Minibinder design against a Chloroflexota ribonuclease 3

The target was ribonuclease 3 from Chloroflexota, a member of an enzyme family that cleaves double-stranded RNA. The site was a mostly helical surface with a hydrophobic middle and polar and charged residues around its edge.

Target sequence: MPFSRYSLLLRAFTHRSYLNEHFDEALEDNERLEFLGDAVLDFLVGAWLYNRFPEMREGDLTRLRSALVRTEQLAEFAQNMEFGQAMRLGRGEGQGGGRQRLALLCATFEAVIGALYLDSGLENVSTFIDPLLEQATEQILSTNQDRDPKSVLQERIQARGFGPPIYRTVATHGPEHLKMFEVEVLINDQIYGLGSGLSKQAAAKEAARAALERLDQEPQDASSLTGTTSTEYNDLAPQP

Starting minibinder, 79 residues: MSEVEKLFEALKKNLGNSLLSQAVENIKLKKEDKELYEEFIEYLEDYLNDDDDDDDDDDDDIKRLFRIVKNILKFFLKQ

The predicted pose of the binder on its target:
Amino acid sequence: MPFSRYSLLLRAFTHRSYLNEHFDEALEDNERLEFLGDAVLDFLVGAWLYNRFPEMREGDLTRLRSALVRTEQLAEFAQNMEFGQAMRLGRGEGQGGGRQRLALLCATFEAVIGALYLDSGLENVSTFIDPLLEQATEQILSTNQDRDPKSVLQERIQARGFGPPIYRTVATHGPEHLKMFEVEVLINDQIYGLGSGLSKQAAAKEAARAALERLDQEPQDASSLTGTTSTEYNDLAPQP
Amino acid sequence: MSEVEKLFEALKKNLGNSLLSQAVENIKLKKEDKELYEEFIEYLEDYLNDDDDDDDDDDDDIKRLFRIVKNILKFFLKQ
Repeated sequence: MPFSRYSLLLRAFTHRSYLNEHFDEALEDNERLEFLGDAVLDFLVGAWLYNRFPEMREGDLTRLRSALVRTEQLAEFAQNMEFGQAMRLGRGEGQGGGRQRLALLCATFEAVIGALYLDSGLENVSTFIDPLLEQATEQILSTNQDRDPKSVLQERIQARGFGPPIYRTVATHGPEHLKMFEVEVLINDQIYGLGSGLSKQAAAKEAARAALERLDQEPQDASSLTGTTSTEYNDLAPQP
Repeated sequence: MSEVEKLFEALKKNLGNSLLSQAVENIKLKKEDKELYEEFIEYLEDYLNDDDDDDDDDDDDIKRLFRIVKNILKFFLKQ
């Protein structure tokens, strides 16, 4: 096997900043591999979802596919495989935190997919990503991450007979171009979540996610265990 | 020569891309070989912790490729 083939995987880990400091080497960055990998992923994730969920409607399939291929998800796959420490980065990029930057981790993951496709074809890419997709899809569906958390929270608390959630900004801080907002969400006049973000809407989405996590940990029935269970904390009594 | 050393030398000759494809295929196909691959990961960790790091361009590329593959294998074996 010529060096050019094994250099595809090495190229997948090569950021443009590295070339700026190694110009006299005949190197390529990972941008064309990323382009290819993006297309391969979009196709294979779509095909995987189609076969995995034959009764799911197109709108839900589209939302799942978008969640599975968005930057944060692909960066998580790369983080779990410690891709950051294998990146070839220029000195400034590395010192600036590039090995942990979500955009670079995402791009590296896509470039690895592109490299694997060129080396071994679609079937081996599917073998590589299918376990990742199964785990990520289970996480997304159990936490409703493919849906707007404000909408999910509203639906859930209205199903319990409460009024809509109320969001209020409780703090703003930081310089004008990096201003951070803190938002609370209230359900039936009780604070259920707190979130922060670079916009009020981003902070409200995080507050809604926190409230959903709290609701998922509480008993579902509105008739029992809604915030007062001191004498009933021993529900963990030994099972026969 | 141990099975792990034979595996390392065979895979070193194929370098990188074939190594990734073979690792993924083997994890999928042979659960009972998990102990062999755990020993292989430990062997790779010792190889990669050599103080002779990054002075030789070819050795740096080979070590980087094995670091990539090691981390991928480690992730799938912990599943």

The binder initially met the target through its second and fourth helices. The fourth ran from target Tyr6, Leu10 and Arg88, across Leu9 and Phe13, to Met81, Phe128 and Leu132, while the second lay near target Leu116 and Thr127. All structures and outcomes here were computed from models of the interface, and none was measured. Every mutation was in the binder, and each round was compared with the parent sequence, the best design up to that point.

Round 1 introduced tyrosine in place of Leu65 and methionine in place of Gln79, and computed binding went up. Gln79, in the binder's terminal loop, had only grazed target Gln135, whereas methionine packed against Pro131, Leu132 and Gln135, plausibly extending the hydrophobic interface. Tyr65 kept the leucine's contacts with target Tyr6 and Leu9 but gave up Leu10. The pose also shifted, so neither mutation could take sole credit. Both were carried forward.

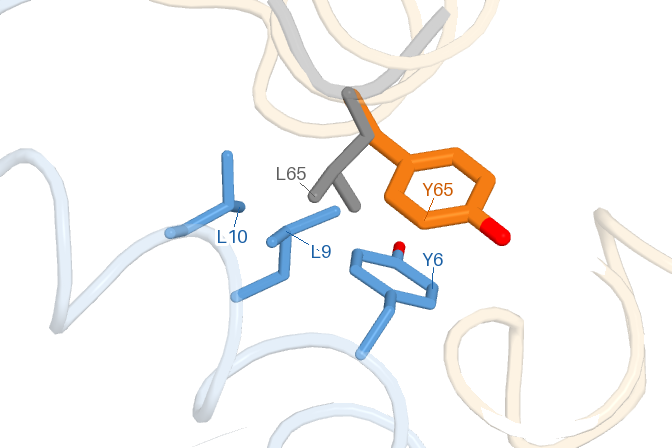
Tyrosine in place of Leu65 beside target Tyr6, Leu9 and Leu10, with the old side chain gray, the new one orange and target residues blue. The close-ups each come from a single predicted structure, whose polar contacts are dashed; only those that persist from model to model count as bonds in the text.

Round 2 combined lysine in place of Ser21, glycine in place of Arg67 and tyrosine in place of Phe75. Predicted binding was improved. Tyr75 retained the phenylalanine's packing on target Asn80, Met81 and Leu132 and added hydrogen bonds to Asn80 and Gln135. A hydroxyl reaching the polar rim was the likeliest explanation, though it was not tested alone. Position 21 touched target Asn124 before and after, and position 67 had no steady contact. This variant became the parent sequence.

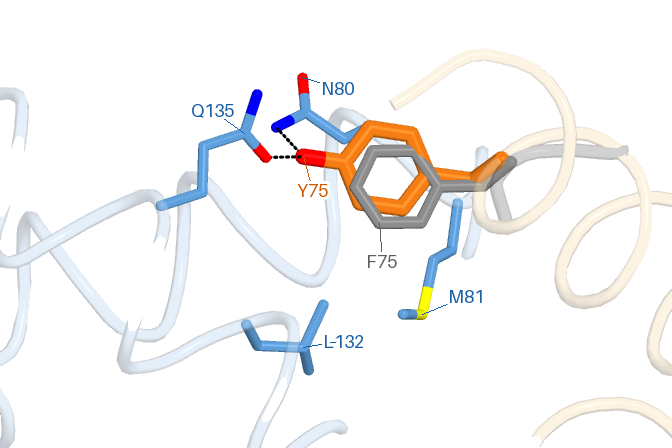
Tyrosine in place of Phe75, with target Asn80, Met81, Leu132 and Gln135.

Round 3, with glycine in place of Ser18 and glutamate in place of Asp61, was predicted to be strongly deleterious. Asp61 had packed against and hydrogen-bonded to target Tyr6 while forming a salt bridge with Arg88. Glutamate lost these interactions and rested on Leu10, suggesting that the same charge on a longer side chain fitted poorly. Position 18 made no steady contact, but glycine could have loosened the second helix. Neither mutation was kept.

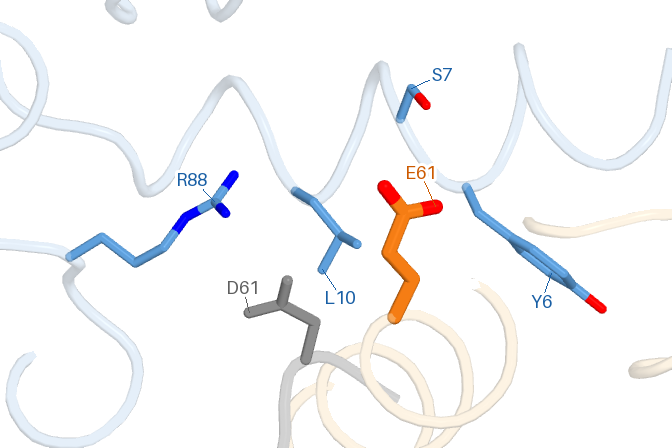
Glutamate in place of Asp61, with target Tyr6, Ser7, Leu10 and Arg88.

In round 4, glycine in place of Ser18 came with tyrosine in place of Arg64, and computed binding fell sharply. Arg64 had packed on target Leu10 and Arg88, despite the like charge, and hydrogen-bonded to the backbone of Ala86. Tyrosine kept the Leu10 contact and the hydrogen bond, while Gly18 brushed target Asp119. However, the pose moved, binder Asp61 lost its salt bridge, and binder Asn17 left target Leu116 and Asp119. The parent sequence stood.

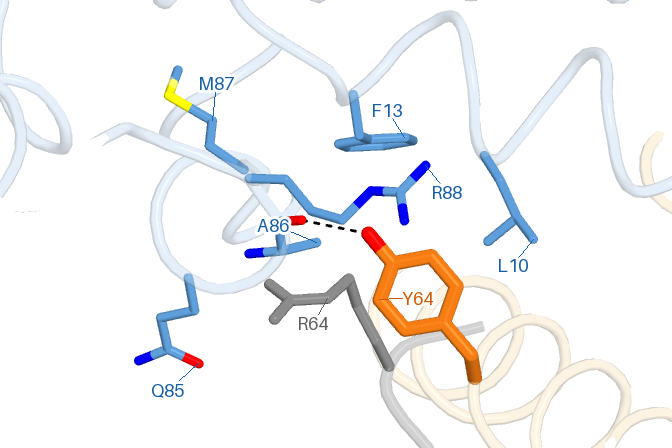
Tyrosine in place of Arg64, with target Leu10, Phe13, Gln85, Ala86, Met87 and Arg88.

Round 5 paired aspartate in place of Glu42 with tyrosine in place of Arg64. This was expected to reduce affinity greatly. Position 42, in the third helix, had no steady target contact. Tyr64 preserved the arginine's contacts, but binder Ile68 lost target Leu9, Ile72 lost Phe128 and Lys28 lost Pro131. The rigid ring may have disturbed packing farther along the interface, and the pair was dropped.

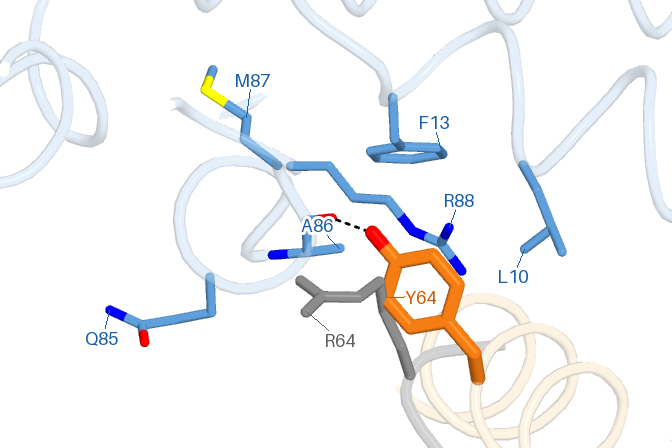
Tyrosine in place of Arg64, near target Leu10, Phe13 and Gln85 through Arg88.

Round 6 brought together glycine in place of Ser18, glutamate in place of Asp61 and tyrosine in place of Arg64. Predicted binding was much reduced. Glu61 still lay against target Tyr6, but without the hydrogen bond or salt bridge, and Tyr64 no longer touched Arg88. Gly18 only skimmed target Arg5 and Asp119 in the shifted pose. Weaker anchoring around Arg88 was a plausible cause, and nothing was retained.

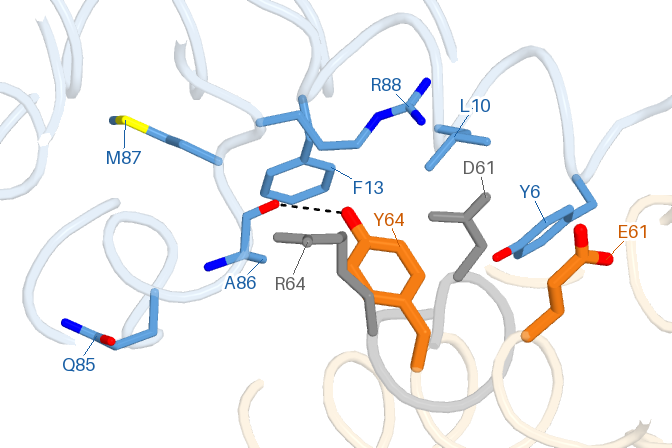
Tyrosine in place of Arg64 and glutamate in place of Asp61, with target Tyr6, Leu10, Phe13 and Gln85 through Arg88.

Round 7 used alanine in place of Leu15, glutamate in place of Asp61 and tyrosine in place of Arg64, and computed binding went down. Glu61 again lacked the aspartate's polar interactions, while position 15 had no steady contact with either side chain. Tyr64 stayed on target Arg88 and binder Ile62 gained Tyr6, which may have made the loss milder than in round 6, as might keeping Ser18. The variant was set aside.

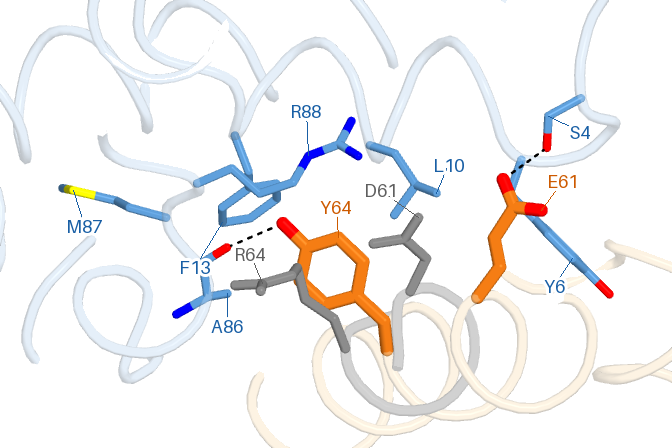
Tyrosine in place of Arg64 and glutamate in place of Asp61, with target Ser4, Tyr6, Leu10, Phe13, Ala86, Met87 and Arg88.

Round 8 tested glycine in place of Ser18, arginine in place of Lys34 and glutamate in place of Asp61. The set was predicted to be highly deleterious and was discarded. Glu61 traded target Tyr6 and Arg88 for Leu10, and binder Ile72 lost Phe128, both as in round 3. Gly18 barely reached target Asp119 and Ser120, and position 34 stayed off the interface.

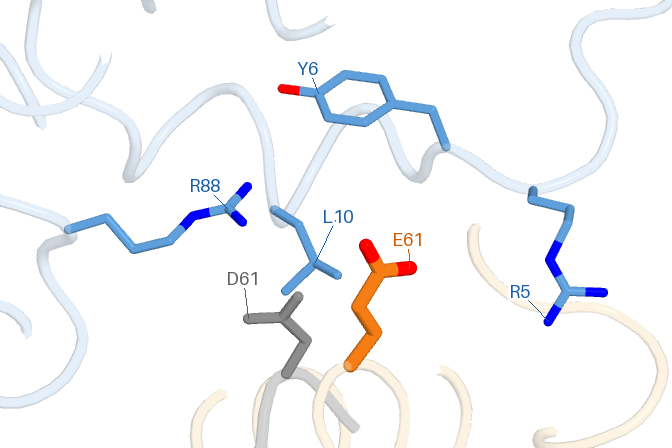
Glutamate in place of Asp61, with target Arg5, Tyr6, Leu10 and Arg88.

In round 9, glutamate in place of Lys13 accompanied glutamate in place of Asp61, and predicted binding was reduced. Position 13 had no steady contact, and Glu61 merely grazed target Leu10. In a shifted pose, binder Leu19 and Leu20 gained hydrophobic contacts while Asn17 and Lys21 lost their partners. Both mutations were left behind. Every Glu61 variant had lost the salt bridge, and those that also carried Gly18 fared worst, hinting at a separate cost for the glycine.

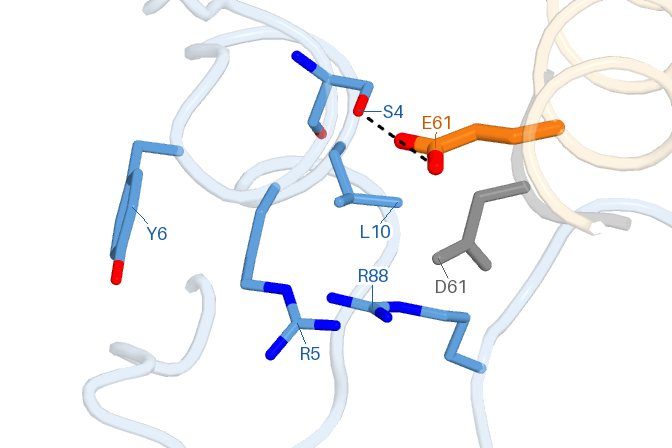
Glutamate in place of Asp61, with target Ser4, Arg5, Tyr6, Leu10 and Arg88.

Round 10 introduced lysine in place of Leu20, phenylalanine in place of Tyr75 and leucine in place of Phe76. Computed binding dropped steeply. Phe76 had spanned target Met81, Phe128, Pro131 and Leu132, but the smaller leucine reached only Phe128. Phe75 kept its packing without the hydrogen bonds. Position 20 had no steady contact, although the pose shifted and binder Asn17 and Lys21 lost their partners. Any of these changes could have contributed, and the parent sequence was kept.

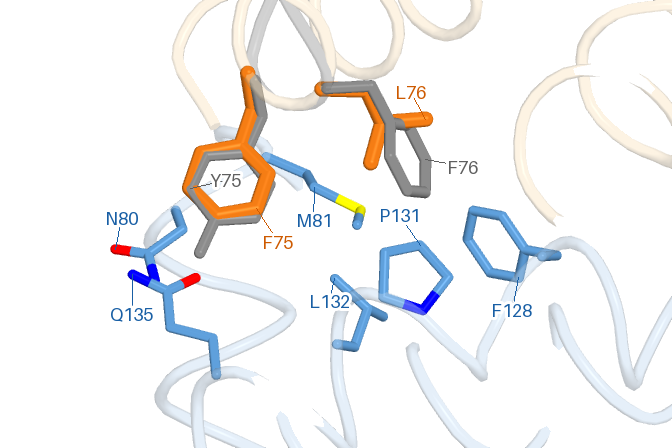
Phenylalanine in place of Tyr75 and leucine in place of Phe76, with target Asn80, Met81, Phe128, Pro131, Leu132 and Gln135.

Round 11, with arginine in place of Lys28 and histidine in place of Asn71, was expected to reduce affinity substantially. The direct contacts did not explain this, since position 28 still packed on target Pro131 and position 71 on Glu82. Elsewhere, the second helix gained hydrogen bonds to target Asn124 and Thr127, while binder Val24 lost Thr127, Ile72 lost Met81 and Tyr75 lost its hydrogen bond to Asn80. The pair was not adopted.

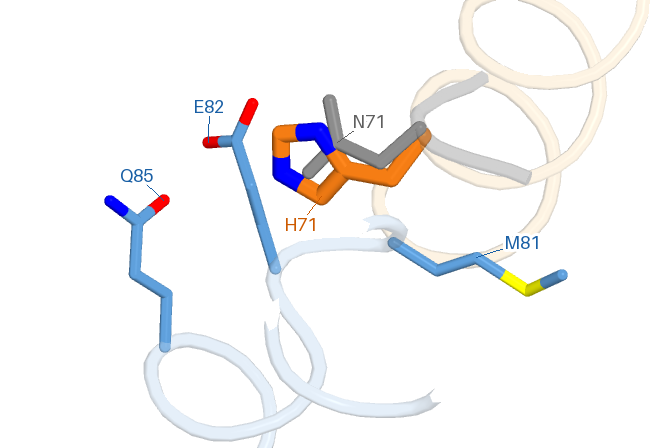
Histidine in place of Asn71, with target Met81, Glu82 and Gln85.

Round 12 combined glycine in place of Asp58, alanine in place of Asn71 and phenylalanine in place of Tyr75. Predicted binding was greatly reduced. The short alanine barely reached target Glu82, where asparagine had packed, and phenylalanine again gave up the hydrogen bonds to Asn80 and Gln135. Position 58 made no steady contact. The result was consistent with a role for the polar rim, and the mutations were dropped.

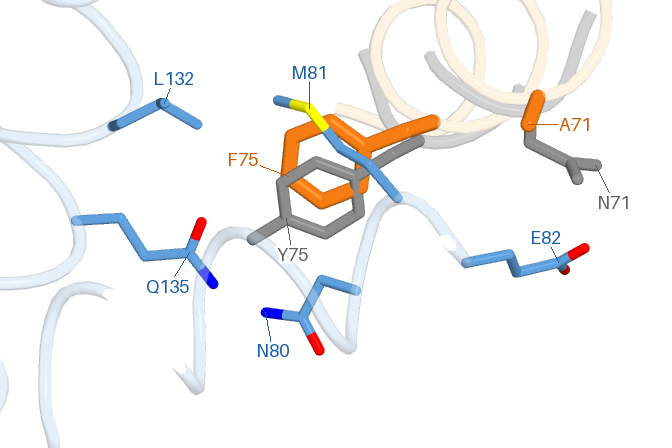
Phenylalanine in place of Tyr75 and alanine in place of Asn71, with target Asn80, Met81, Glu82, Leu132 and Gln135.

With serine in place of Asn14, glutamine in place of Lys21 and isoleucine in place of Phe76, round 13 lowered computed binding. Ser14, in a loop, exchanged a contact with target Ser7 for hydrogen bonds to the backbone of Arg5 and Tyr6. Gln21 kept target Asn124 and added Thr127. Ile76, however, only brushed Phe128, and the lost aromatic packing probably outweighed those gains. The parent sequence was unchanged.

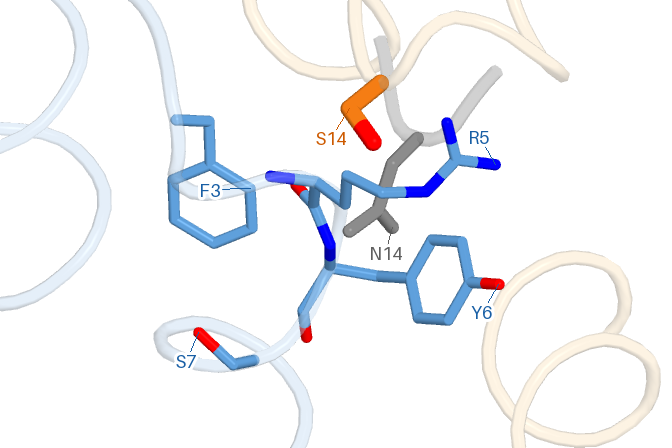
Serine in place of Asn14, with target Phe3, Arg5, Tyr6 and Ser7.

Round 14 tried tyrosine in place of Ile68, glutamine in place of Tyr75 and lysine in place of Phe76. These were predicted to be severely deleterious and were not kept. No reliable pose emerged, so the new contacts were unknown. Ile68 had sat against target Leu9, Phe13 and Ala86, where tyrosine might have been too bulky, and the other mutations put polar groups where aromatic rings had covered Met81 and Leu132.

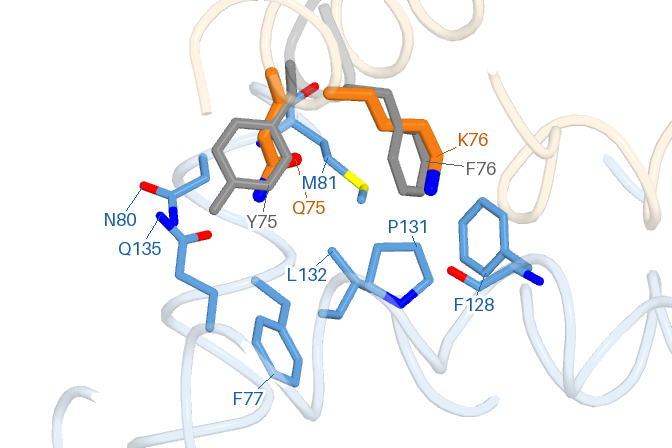
Glutamine in place of Tyr75 and lysine in place of Phe76, overlaid on the parent's pose, with target Phe77, Asn80, Met81, Phe128, Pro131, Leu132 and Gln135.

Round 15 carried lysine in place of Leu20, lysine in place of Glu25 and tyrosine in place of Arg64, and computed binding went far down. The binder could not be placed with confidence. In the parent sequence, Leu20 had no steady contact and Glu25 only grazed target Thr127. Tyr64 had accompanied earlier losses, but the added positive charge on the second helix could also have mattered. The variant was discarded.

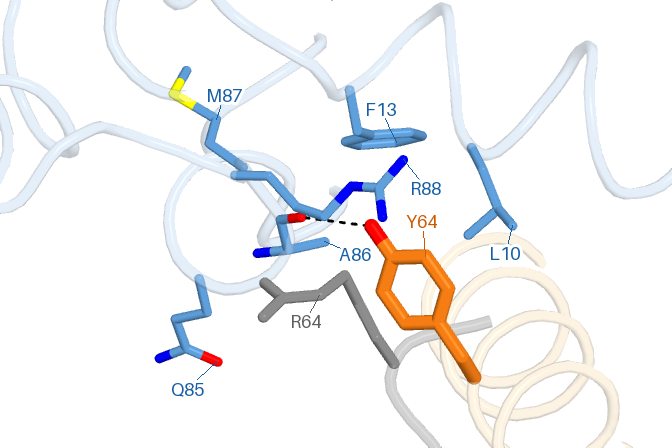
Tyrosine in place of Arg64, shown with target Leu10, Phe13, Gln85, Ala86, Met87 and Arg88.

Round 16 paired arginine in place of Asp58 with glutamine in place of Ile68. A large loss of affinity was predicted, and the modelled pose was too uncertain to interpret. Asp58 had not steadily touched the target, so suspicion fell mainly on Gln68, whose amide would be poorly satisfied against target Leu9 and Phe13. Neither was carried forward.

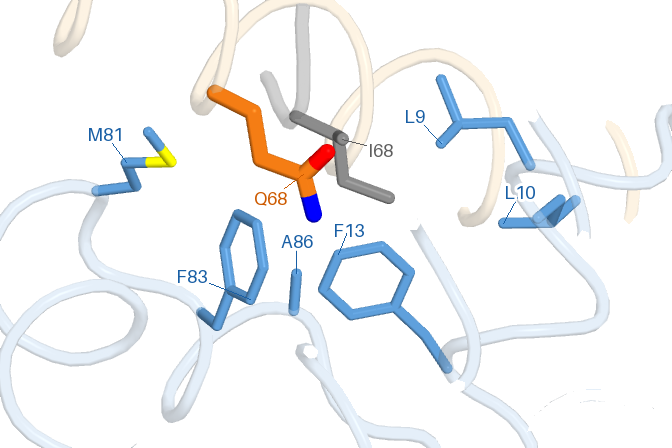
Glutamine in place of Ile68, overlaid on the parent's pose, with target Leu9, Leu10, Phe13, Met81, Phe83 and Ala86.

Round 17 introduced methionine in place of Lys21 and alanine in place of Ile68, and predicted binding was sharply reduced. Met21 added target Phe128 to its Asn124 contact, but Ala68 held only Phe13, losing Leu9 and Ala86. Binder Ile72 also lost Phe128, and Tyr75 its hydrogen bond to Asn80. An underfilled hydrophobic center was the most plausible cause, and the pair was dropped.

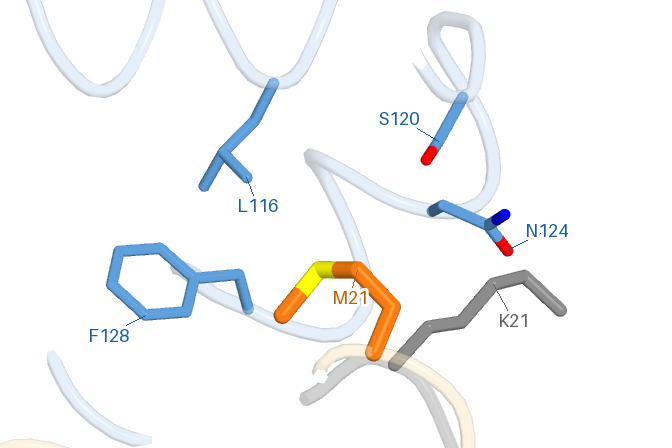
Methionine in place of Lys21, with target Leu116, Ser120, Asn124 and Phe128.

The best design overall came from round 2 and carried Lys21, Tyr65, Gly67, Tyr75 and Met79. Its computed binding was far better than the starting design's, and its interface was predicted with confidence.

Final sequence: MSEVEKLFEALKKNLGNSLLKQAVENIKLKKEDKELYEEFIEYLEDYLNDDDDDDDDDDDDIKRYFGIVKNILKYFLKM

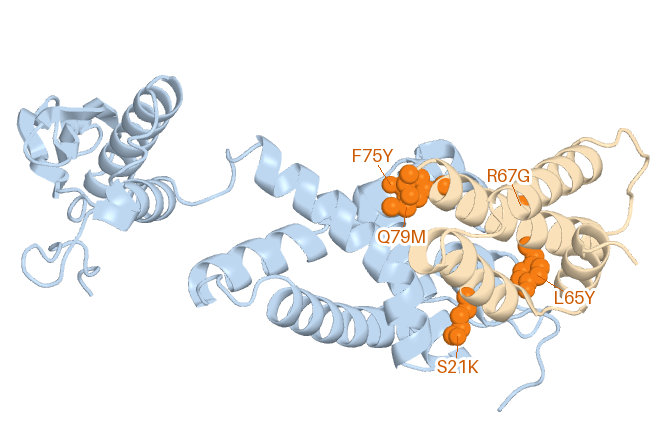
The final complex, with the target pale blue, the binder pale orange and side chains that differ from the start as orange spheres.

Because mutations always came in groups, the preferences at single positions remained inferences. The predictions favored a well-filled hydrophobic face on the binder's fourth helix: a medium-sized aliphatic Ile68 against target Leu9, Phe13 and Ala86, Ile72 against Met81, Phe83 and Phe128, and an aromatic Phe76 across Met81, Phe128, Pro131 and Leu132. Tyr65 on target Leu9 and Met79 on Pro131 and Leu132 extended that face, while binder Asn17, Lys21, Val24 and Lys28 supported it from the second helix.

At the edges, the predictions favored polar groups of the right reach: the short, acidic Asp61 for target Tyr6 and Arg88, the flexible Arg64 for Leu10 and the Ala86 backbone, Asn71 beside Glu82, and the Tyr75 hydroxyl for Asn80 and Gln135. They disfavored designs with glycine at binder position 18, glutamate at 61, tyrosine at 64, a smaller, bulkier or polar residue at 68, no hydroxyl-bearing ring at 75, or no aromatic ring at 76.